Researcher: The target is a YlxR family protein from Arthrobacter, with this sequence: MQQRAPEAAPPQRTCIGCRRREDQAVLLRLAVEEIGGVATVVVDPVRRRPGRGAWMHHEPECVELAVKRHAFGRAFRAKVDSSAVVDQFRAHDEAATTAGPRHTNRPT

The starting binder is an antibody Fv, numbered sequentially along each chain: VH: QVQLVQSGAEVKKPGASVKVSCKAFGYNFTLYPLHWVRQAPGQGLEWVGWISPLVGESNYAQKFQGRVTMTRDTSISTAYMELSRLRSDDTAVYYCARLRPFNPSSPIWGQGTMVTVSS VL: DIQMTQSPSSVSASVGDRVTIACRASESIDDRLNWYQQRPGKAPQLLIYAATKLKSGVPSRFSGSGSGTDFTLTINSLQPEDFATYYCQQIYRYHLTFGGGTKLEIK

Here is the predicted structure of the unmutated complex.
Amino acid sequence: MQQRAPEAAPPQRTCIGCRRREDQAVLLRLAVEEIGGVATVVVDPVRRRPGRGAWMHHEPECVELAVKRHAFGRAFRAKVDSSAVVDQFRAHDEAATTAGPRHTNRPT
Amino acid sequence: QVQLVQSGAEVKKPGASVKVSCKAFGYNFTLYPLHWVRQAPGQGLEWVGWISPLVGESNYAQKFQGRVTMTRDTSISTAYMELSRLRSDDTAVYYCARLRPFNPSSPIWGQGTMVTVSS
Amino acid sequence: DIQMTQSPSSVSASVGDRVTIACRASESIDDRLNWYQQRPGKAPQLLIYAATKLKSGVPSRFSGSGSGTDFTLTINSLQPEDFATYYCQQIYRYHLTFGGGTKLEIK
């Protein structure tokens, strides 16, 4: 049976955190902008920011893997400030009032 | 306690739209994607799509493209799924679920919302 | 998308029996497979994650095996509460997909 795809299959991208390939439609695009003279990693949800993009799952686990693997700098081939993106995920996790036991399968 | 609570059952006519809500309790709503899954009577589970509450980005299964819209209101920790141009084969229970592929041991499912489409 | 083929579609069995349900993925999904139990009128409930790991509180008569493309759920010594529908789910790709289900009925 022939599997029917849309007129053009979406491009696949690799998550910089977990390194799994996905259709890019399910990944968060990250881009770099100059903010205060600093090359800063920003979330690009509409995928219209110019320049090199990087792709990552909407999962705190993938953010932590990207930090551990130094993936932001590697992906953008530059020294970049990723702290705003990382802190955004960490701050939301820390704000949880009744979160269950933490579940981590990631190396530390 | 962590739970997802959905809006009540809906009865609709063909051609109408339905909007199902899913309110999150007991966890940080914005951190985790929320999935929608439906189940027609006597049938299996069918993935509809997901939304990132953090950025508001959503992605849909191909068969629902153009008819489904997923949104959220982070101020009340609530996600919505709207399905338009309803037809009889859209009759199903619609679930919201927090499904975590990278930490799969604790999925959270809503109680389901029955949507009946009949003339 | 990864297609999940589940068999059998239904099975009749008696309390005390051993039942085996199979699930096959159209491509390797490593151990990224869940098994759910669904009772009528209720949301699915996780039984097994990562192909073989029992969720906390699930009775030990449930077990999972397999990796890659071929997976099995086994229920030893069926109990009355086990008569339900069972689904496998791949969690390898983000476009999550489910097996067609196996309805377990009392003989």

How does it sit on the target?

Modeller: The structures are computed rather than measured, as is every judgement that a change strengthens, weakens or maintains binding. The Fv centres on the target stretch from H57 to C62. Heavy P33, W50 and S52 surround target H58, while heavy R100, F102 and N103 meet target E61. On one flank, heavy L31 and L54 lie against target F89. On the other, the light chain reaches target R20 and E22.

Researcher: What does light Y94D, in CDR-L3, do?

Modeller: It is predicted to be deleterious. The tyrosine rests against target V26 and H57, hydrogen-bonds to E59 and makes a backbone hydrogen bond with E22. With aspartate, the Fv cannot be placed reliably. The shorter side chain probably gives up that packing while bringing negative charge near two glutamates.

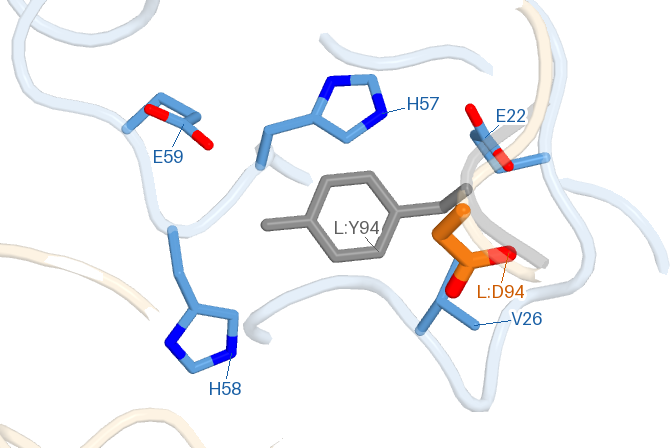
Light Y94D is laid onto the earlier pose, with the old side chain gray, the new one orange, and target E22, V26, H57, H58 and E59 blue. Only one of the repeated predictions is pictured each time, with dashes for its possible hydrogen bonds; the discussion ignores those that don't recur across predictions.

Researcher: And heavy P33Q, in CDR-H1?

Modeller: This substitution is predicted to be neutral. Glutamine replaces proline's packing against target H58 with a hydrogen bond. However, the Fv shifts and loses contacts with target L28, R20 and E22, which may cancel any gain. The starting design remains the parent sequence.

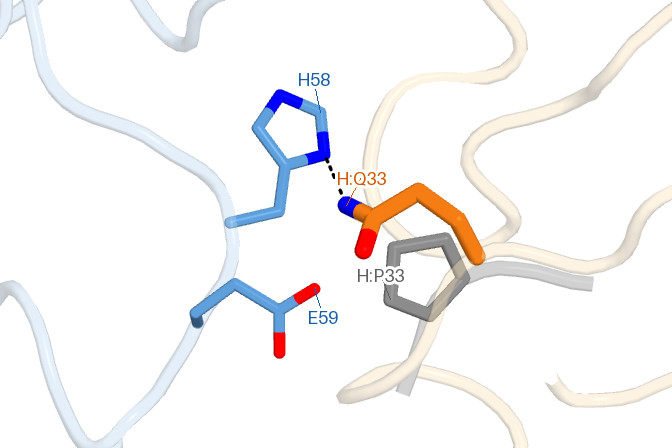
Heavy P33Q is shown beside target H58 and E59.

Researcher: What about heavy S52G, in CDR-H2?

Modeller: Glycine is predicted to be damaging. Serine both touches target H58 and hydrogen-bonds to it, and glycine has no side chain to do either. That loss, or a looser loop, may be why no dependable binding mode emerges.

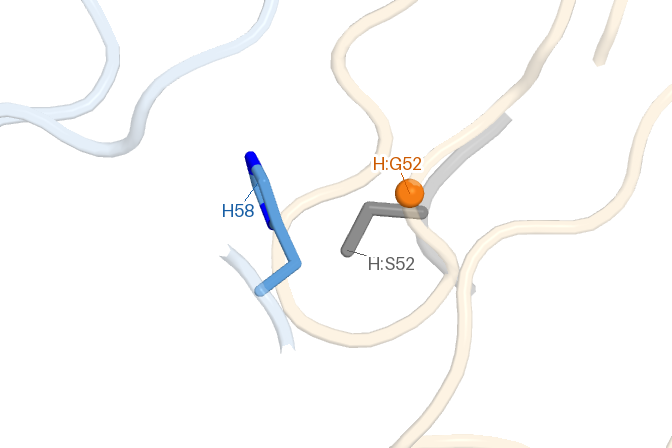
Heavy S52G is shown with target H58.

Researcher: How does a design combining heavy N28Y, heavy S52Y and light H95L fare?

Modeller: It is predicted to be deleterious. In the parent sequence, heavy N28 lies against target H92, heavy S52 bonds to target H58, and light H95 in CDR-L3 grazes target V26. The new design's placement is uncertain. Tyrosine could crowd the serine's site, but the three effects cannot be separated.

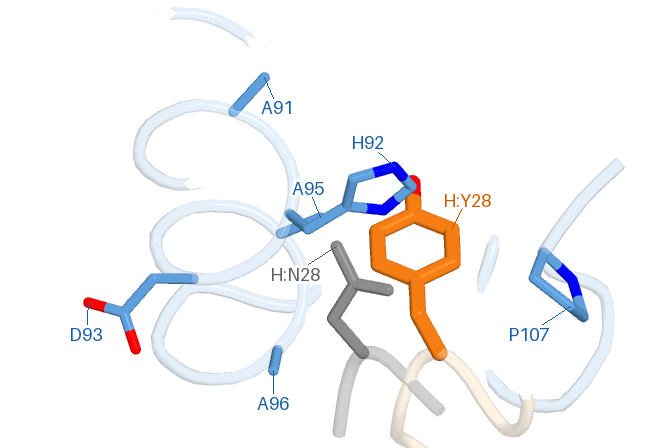
Heavy N28Y is shown near target A91, H92 and D93.

Researcher: What happens with heavy P101R, in CDR-H3?

Modeller: Arginine is predicted to be beneficial. Proline only brushes target E59, whereas arginine forms a salt bridge with target E22, a hydrogen bond to H57 and a backbone hydrogen bond to E59. The Fv moves, losing some contacts, including the salt bridge from heavy E57 to target R47. A long, positive side chain seems to suit this acidic patch well enough to outweigh that. This design becomes the parent sequence.

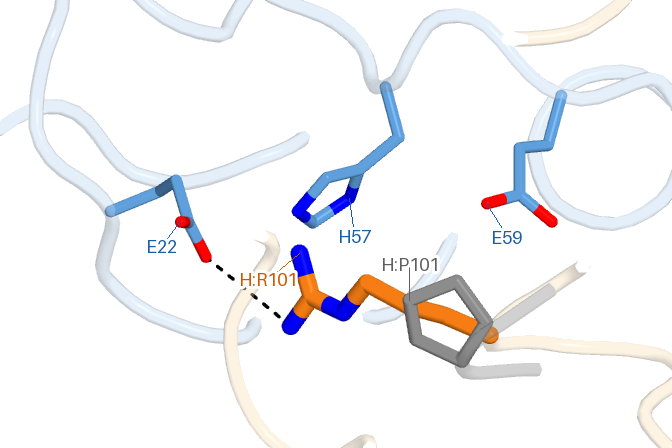
Heavy P101R is shown with target E22, H57 and E59.

Researcher: On that background, what does heavy L31F do?

Modeller: It is predicted to be damaging. This CDR-H1 leucine nestles against target Q88, F89 and H92, and with phenylalanine there is no convincing complex. Both are hydrophobic, so the rigid, larger ring is probably the wrong shape.

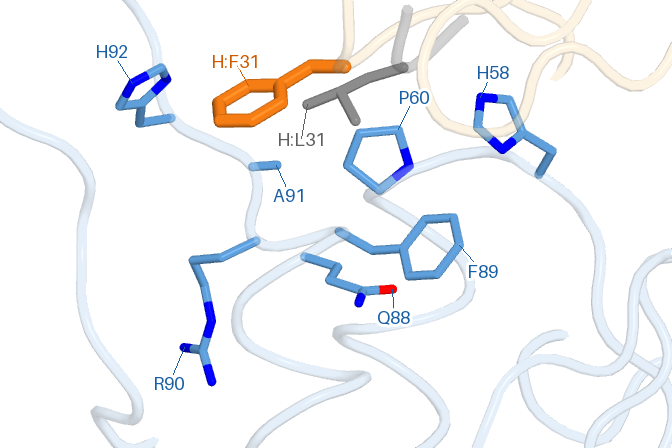
Heavy L31F is shown near target Q88, F89 and H92.

Researcher: And heavy Y27F, T30I and S52Y together?

Modeller: That design is predicted to be strongly deleterious. In CDR-H1, heavy Y27 only skims target A95 and A96, and heavy T30 skims target H58, to which heavy S52 hydrogen-bonds. No trustworthy arrangement remains afterwards. Heavy S52Y is again a suspect, although it is not tested alone.

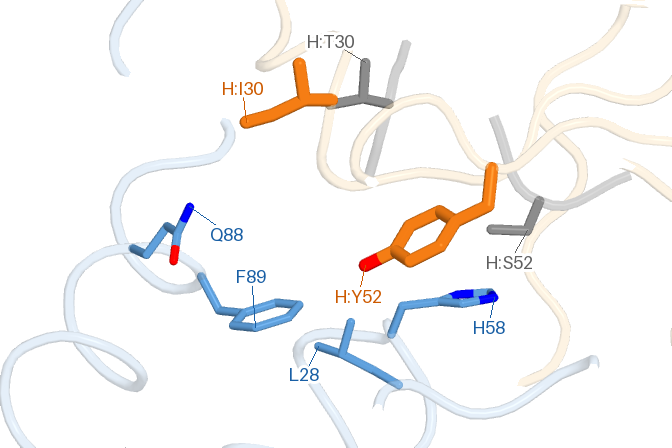
Heavy S52Y and T30I are shown with target L28, H58, Q88 and F89.

Researcher: What about heavy L31Y?

Modeller: Tyrosine is predicted to be severely damaging. Leucine's fit against target Q88, F89 and H92 gives way to an unresolved complex. Both aromatic replacements fare poorly, suggesting limited room, and burying a hydroxyl may add a further cost.

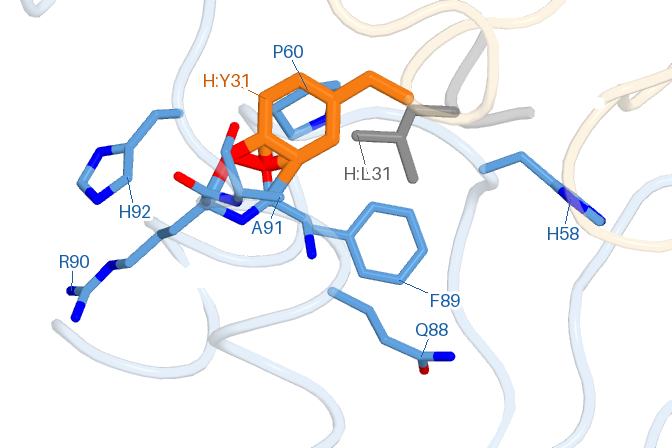
Heavy L31Y is shown beside target Q88, F89 and H92.

Researcher: How do heavy N28T, R100D and R101M do as a set?

Modeller: Together they are predicted to be highly deleterious. Heavy N28 touches target H92, while heavy R100 and R101 form salt bridges with target E61 and E22, respectively. The altered Fv has no reliable placement. Removing two positive charges and adding a negative one plausibly mismatches this acidic surface, though no single substitution can be blamed.

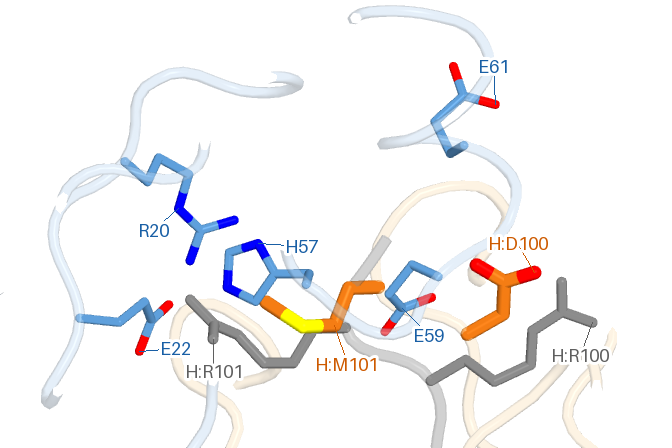
Heavy R101M and R100D are shown with target R20, E22, H57, E59 and E61.

Researcher: What of heavy N59T and N103Q with light Y92R?

Modeller: This combination is predicted to be very damaging. Beforehand, heavy N59 in CDR-H2 lightly touches target A25 and V26, heavy N103 hydrogen-bonds to target E61, and light Y92 in CDR-L3 lies along target R20. The new contacts are too uncertain to describe. Repulsion between light R92 and target R20 is one possible contributor.

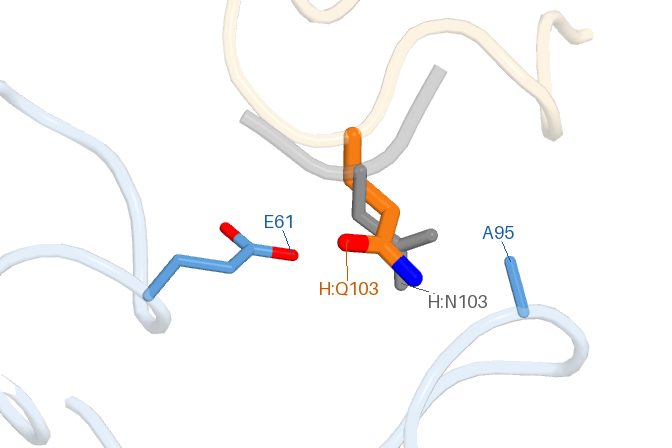
Heavy N103Q is shown with target E61 and A95.

Researcher: And heavy F102L and N103R with light H95P?

Modeller: The design is predicted to be strongly advantageous, and it becomes the parent sequence. In CDR-H3, heavy F102 touches target C18, H57, E59, E61 and C62, whereas leucine keeps only E61. Heavy R103 lies against that glutamate without asparagine's hydrogen bond. Light position 95 has no persistent target contact before or after.

As the Fv resettles, heavy L31 reaches target A91, heavy L54 meets target F89 and heavy E57 bonds to target H58. Heavy R101 trades its salt bridge with target E22 for one with E59. These contacts do not readily explain so large a gain. Added positive charge near target E61 or altered loop shapes may help, but the credit belongs to the set.

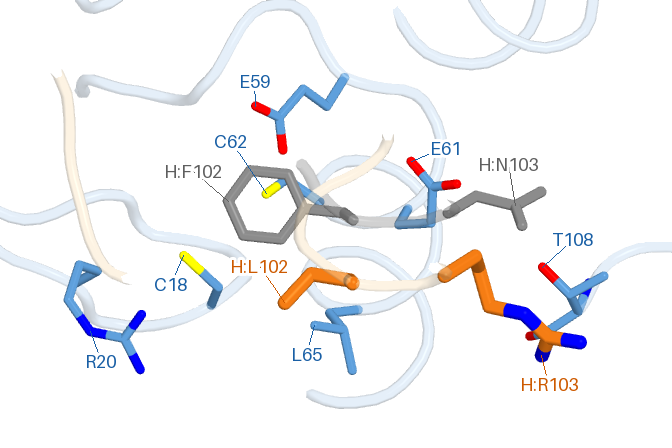
Heavy F102L and N103R are shown near target C18, E59, E61 and C62.

Researcher: What does heavy L102V do from there?

Modeller: Valine is predicted to be strongly deleterious. It keeps leucine's contact with target E61 and adds a backbone hydrogen bond to E59. The Fv shifts, gaining some contacts but losing heavy L31's with target A91 and light Y92's backbone bond to target R20. The size of the penalty is not evident from this exchange. Valine's branching next to the backbone might strain the loop.

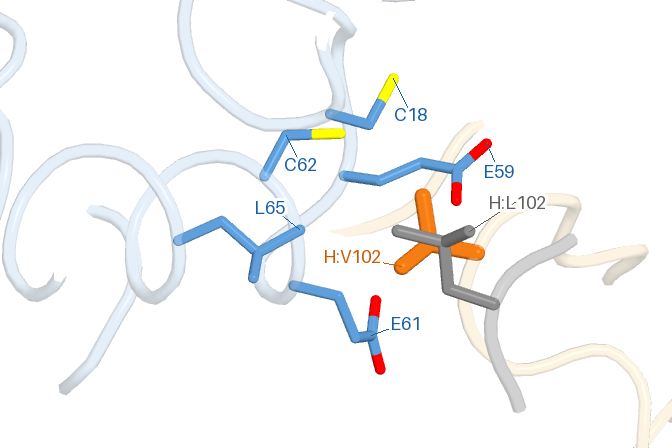
Heavy L102V is shown with target C18, E59, E61, C62 and L65.

Researcher: And heavy R101Y?

Modeller: It is predicted to be severely damaging. Arginine, although close to the like-charged target R20, has a salt bridge with target E59 and a hydrogen bond to H57. Tyrosine loses both, instead leaning on target C18, R20 and H57 with a backbone bond to E59, and the Fv repositions. Aromatic packing apparently cannot replace the charge pairing.

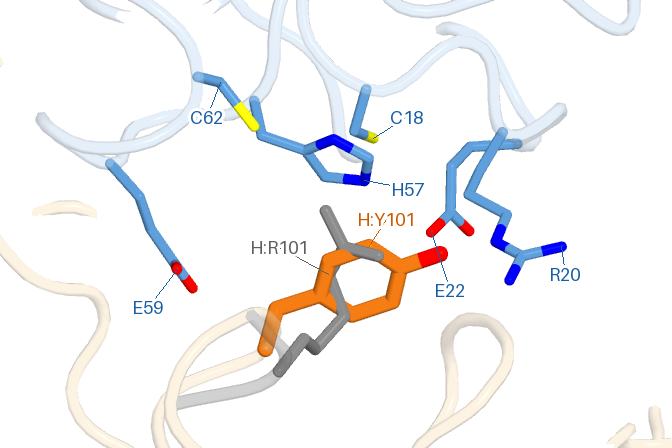
Heavy R101Y is shown near target C18, R20, H57 and E59.

Researcher: How about heavy E57Q, in CDR-H2?

Modeller: Glutamine is predicted to be beneficial. Glutamate touches target P45 and hydrogen-bonds to H58. Glutamine keeps that bond, settles against H58 and adds hydrogen bonds to the backbone of target A25 and L27. With the accompanying shift, heavy S52 regains its bond to target H58. The likely advantage is that an amide can donate hydrogen bonds as well as accept them, unlike a carboxylate. The substitution joins the parent sequence.

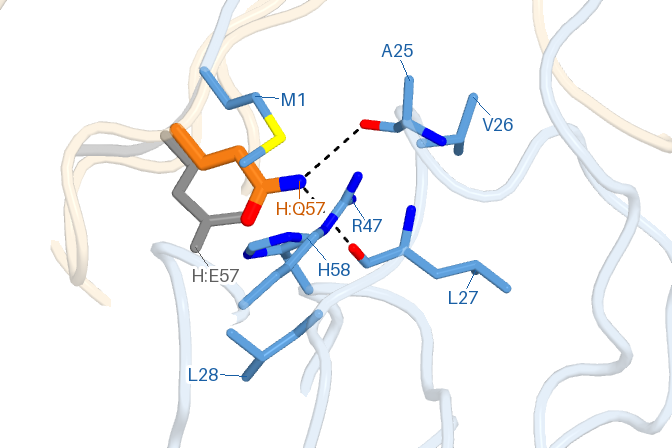
Heavy E57Q is shown near target A25, V26, L27 and H58.

Researcher: What does heavy N28R, in CDR-H1, do?

Modeller: It is predicted to be tolerated, with essentially no change. Asparagine has no lasting target contact in this background, while arginine reaches the backbone of target H92 as the Fv adjusts. A peripheral hydrogen bond may only just repay the cost of ordering a flexible side chain. The parent sequence stays as it is.

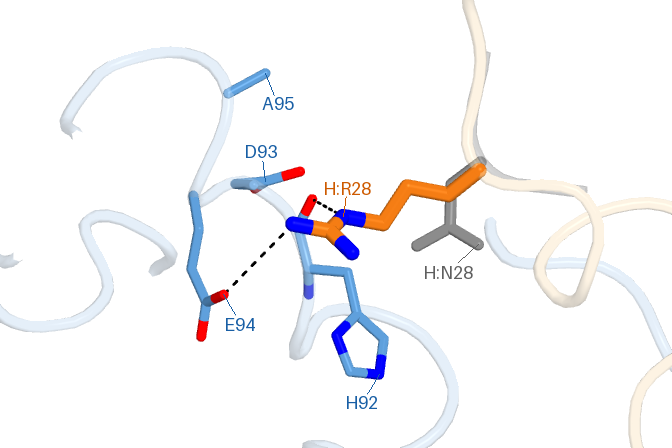
Heavy N28R is shown with target H92, D93, E94 and A95.

Researcher: Which design is best overall?

Modeller: The one carrying heavy E57Q, P101R, F102L and N103R with light H95P. It is predicted to bind far better than the starting design, and its interface is modelled with confidence.

Its sequence is: VH: QVQLVQSGAEVKKPGASVKVSCKAFGYNFTLYPLHWVRQAPGQGLEWVGWISPLVGQSNYAQKFQGRVTMTRDTSISTAYMELSRLRSDDTAVYYCARLRRLRPSSPIWGQGTMVTVSS VL: DIQMTQSPSSVSASVGDRVTIACRASESIDDRLNWYQQRPGKAPQLLIYAATKLKSGVPSRFSGSGSGTDFTLTINSLQPEDFATYYCQQIYRYPLTFGGGTKLEIK

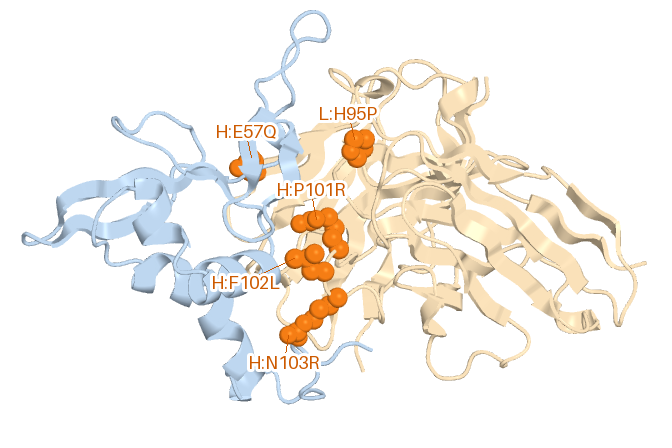
The whole final complex is shown with the target pale blue, the binder pale orange, and side chains that differ from the start as orange spheres.

Researcher: So what does this target want from a binder?

Modeller: The predictions favor a positively charged CDR-H3 facing target E59 and E61, with arginines at heavy 100, 101 and 103. The evidence is clearest at heavy 101, where arginine beats both proline and tyrosine. Leucine is much preferred to valine at heavy 102, though its benefit over phenylalanine is seen only alongside heavy R103 and light P95.

Around target H58, they favor a small hydrogen-bonding serine at heavy 52 and a glutamine at heavy 57 that also reaches the target backbone, with heavy W50 supplying untested aromatic packing. On the flanks, they favor leucine at heavy 31 against target F89, and tyrosine at light 94 across target V26, H57 and E59.

They argue against aromatic rings at heavy 31, glycine at heavy 52 and aspartate at light 94. Tyrosine at heavy 52 and aspartate at heavy 100 also look unfavorable, although that evidence comes only from combined substitutions.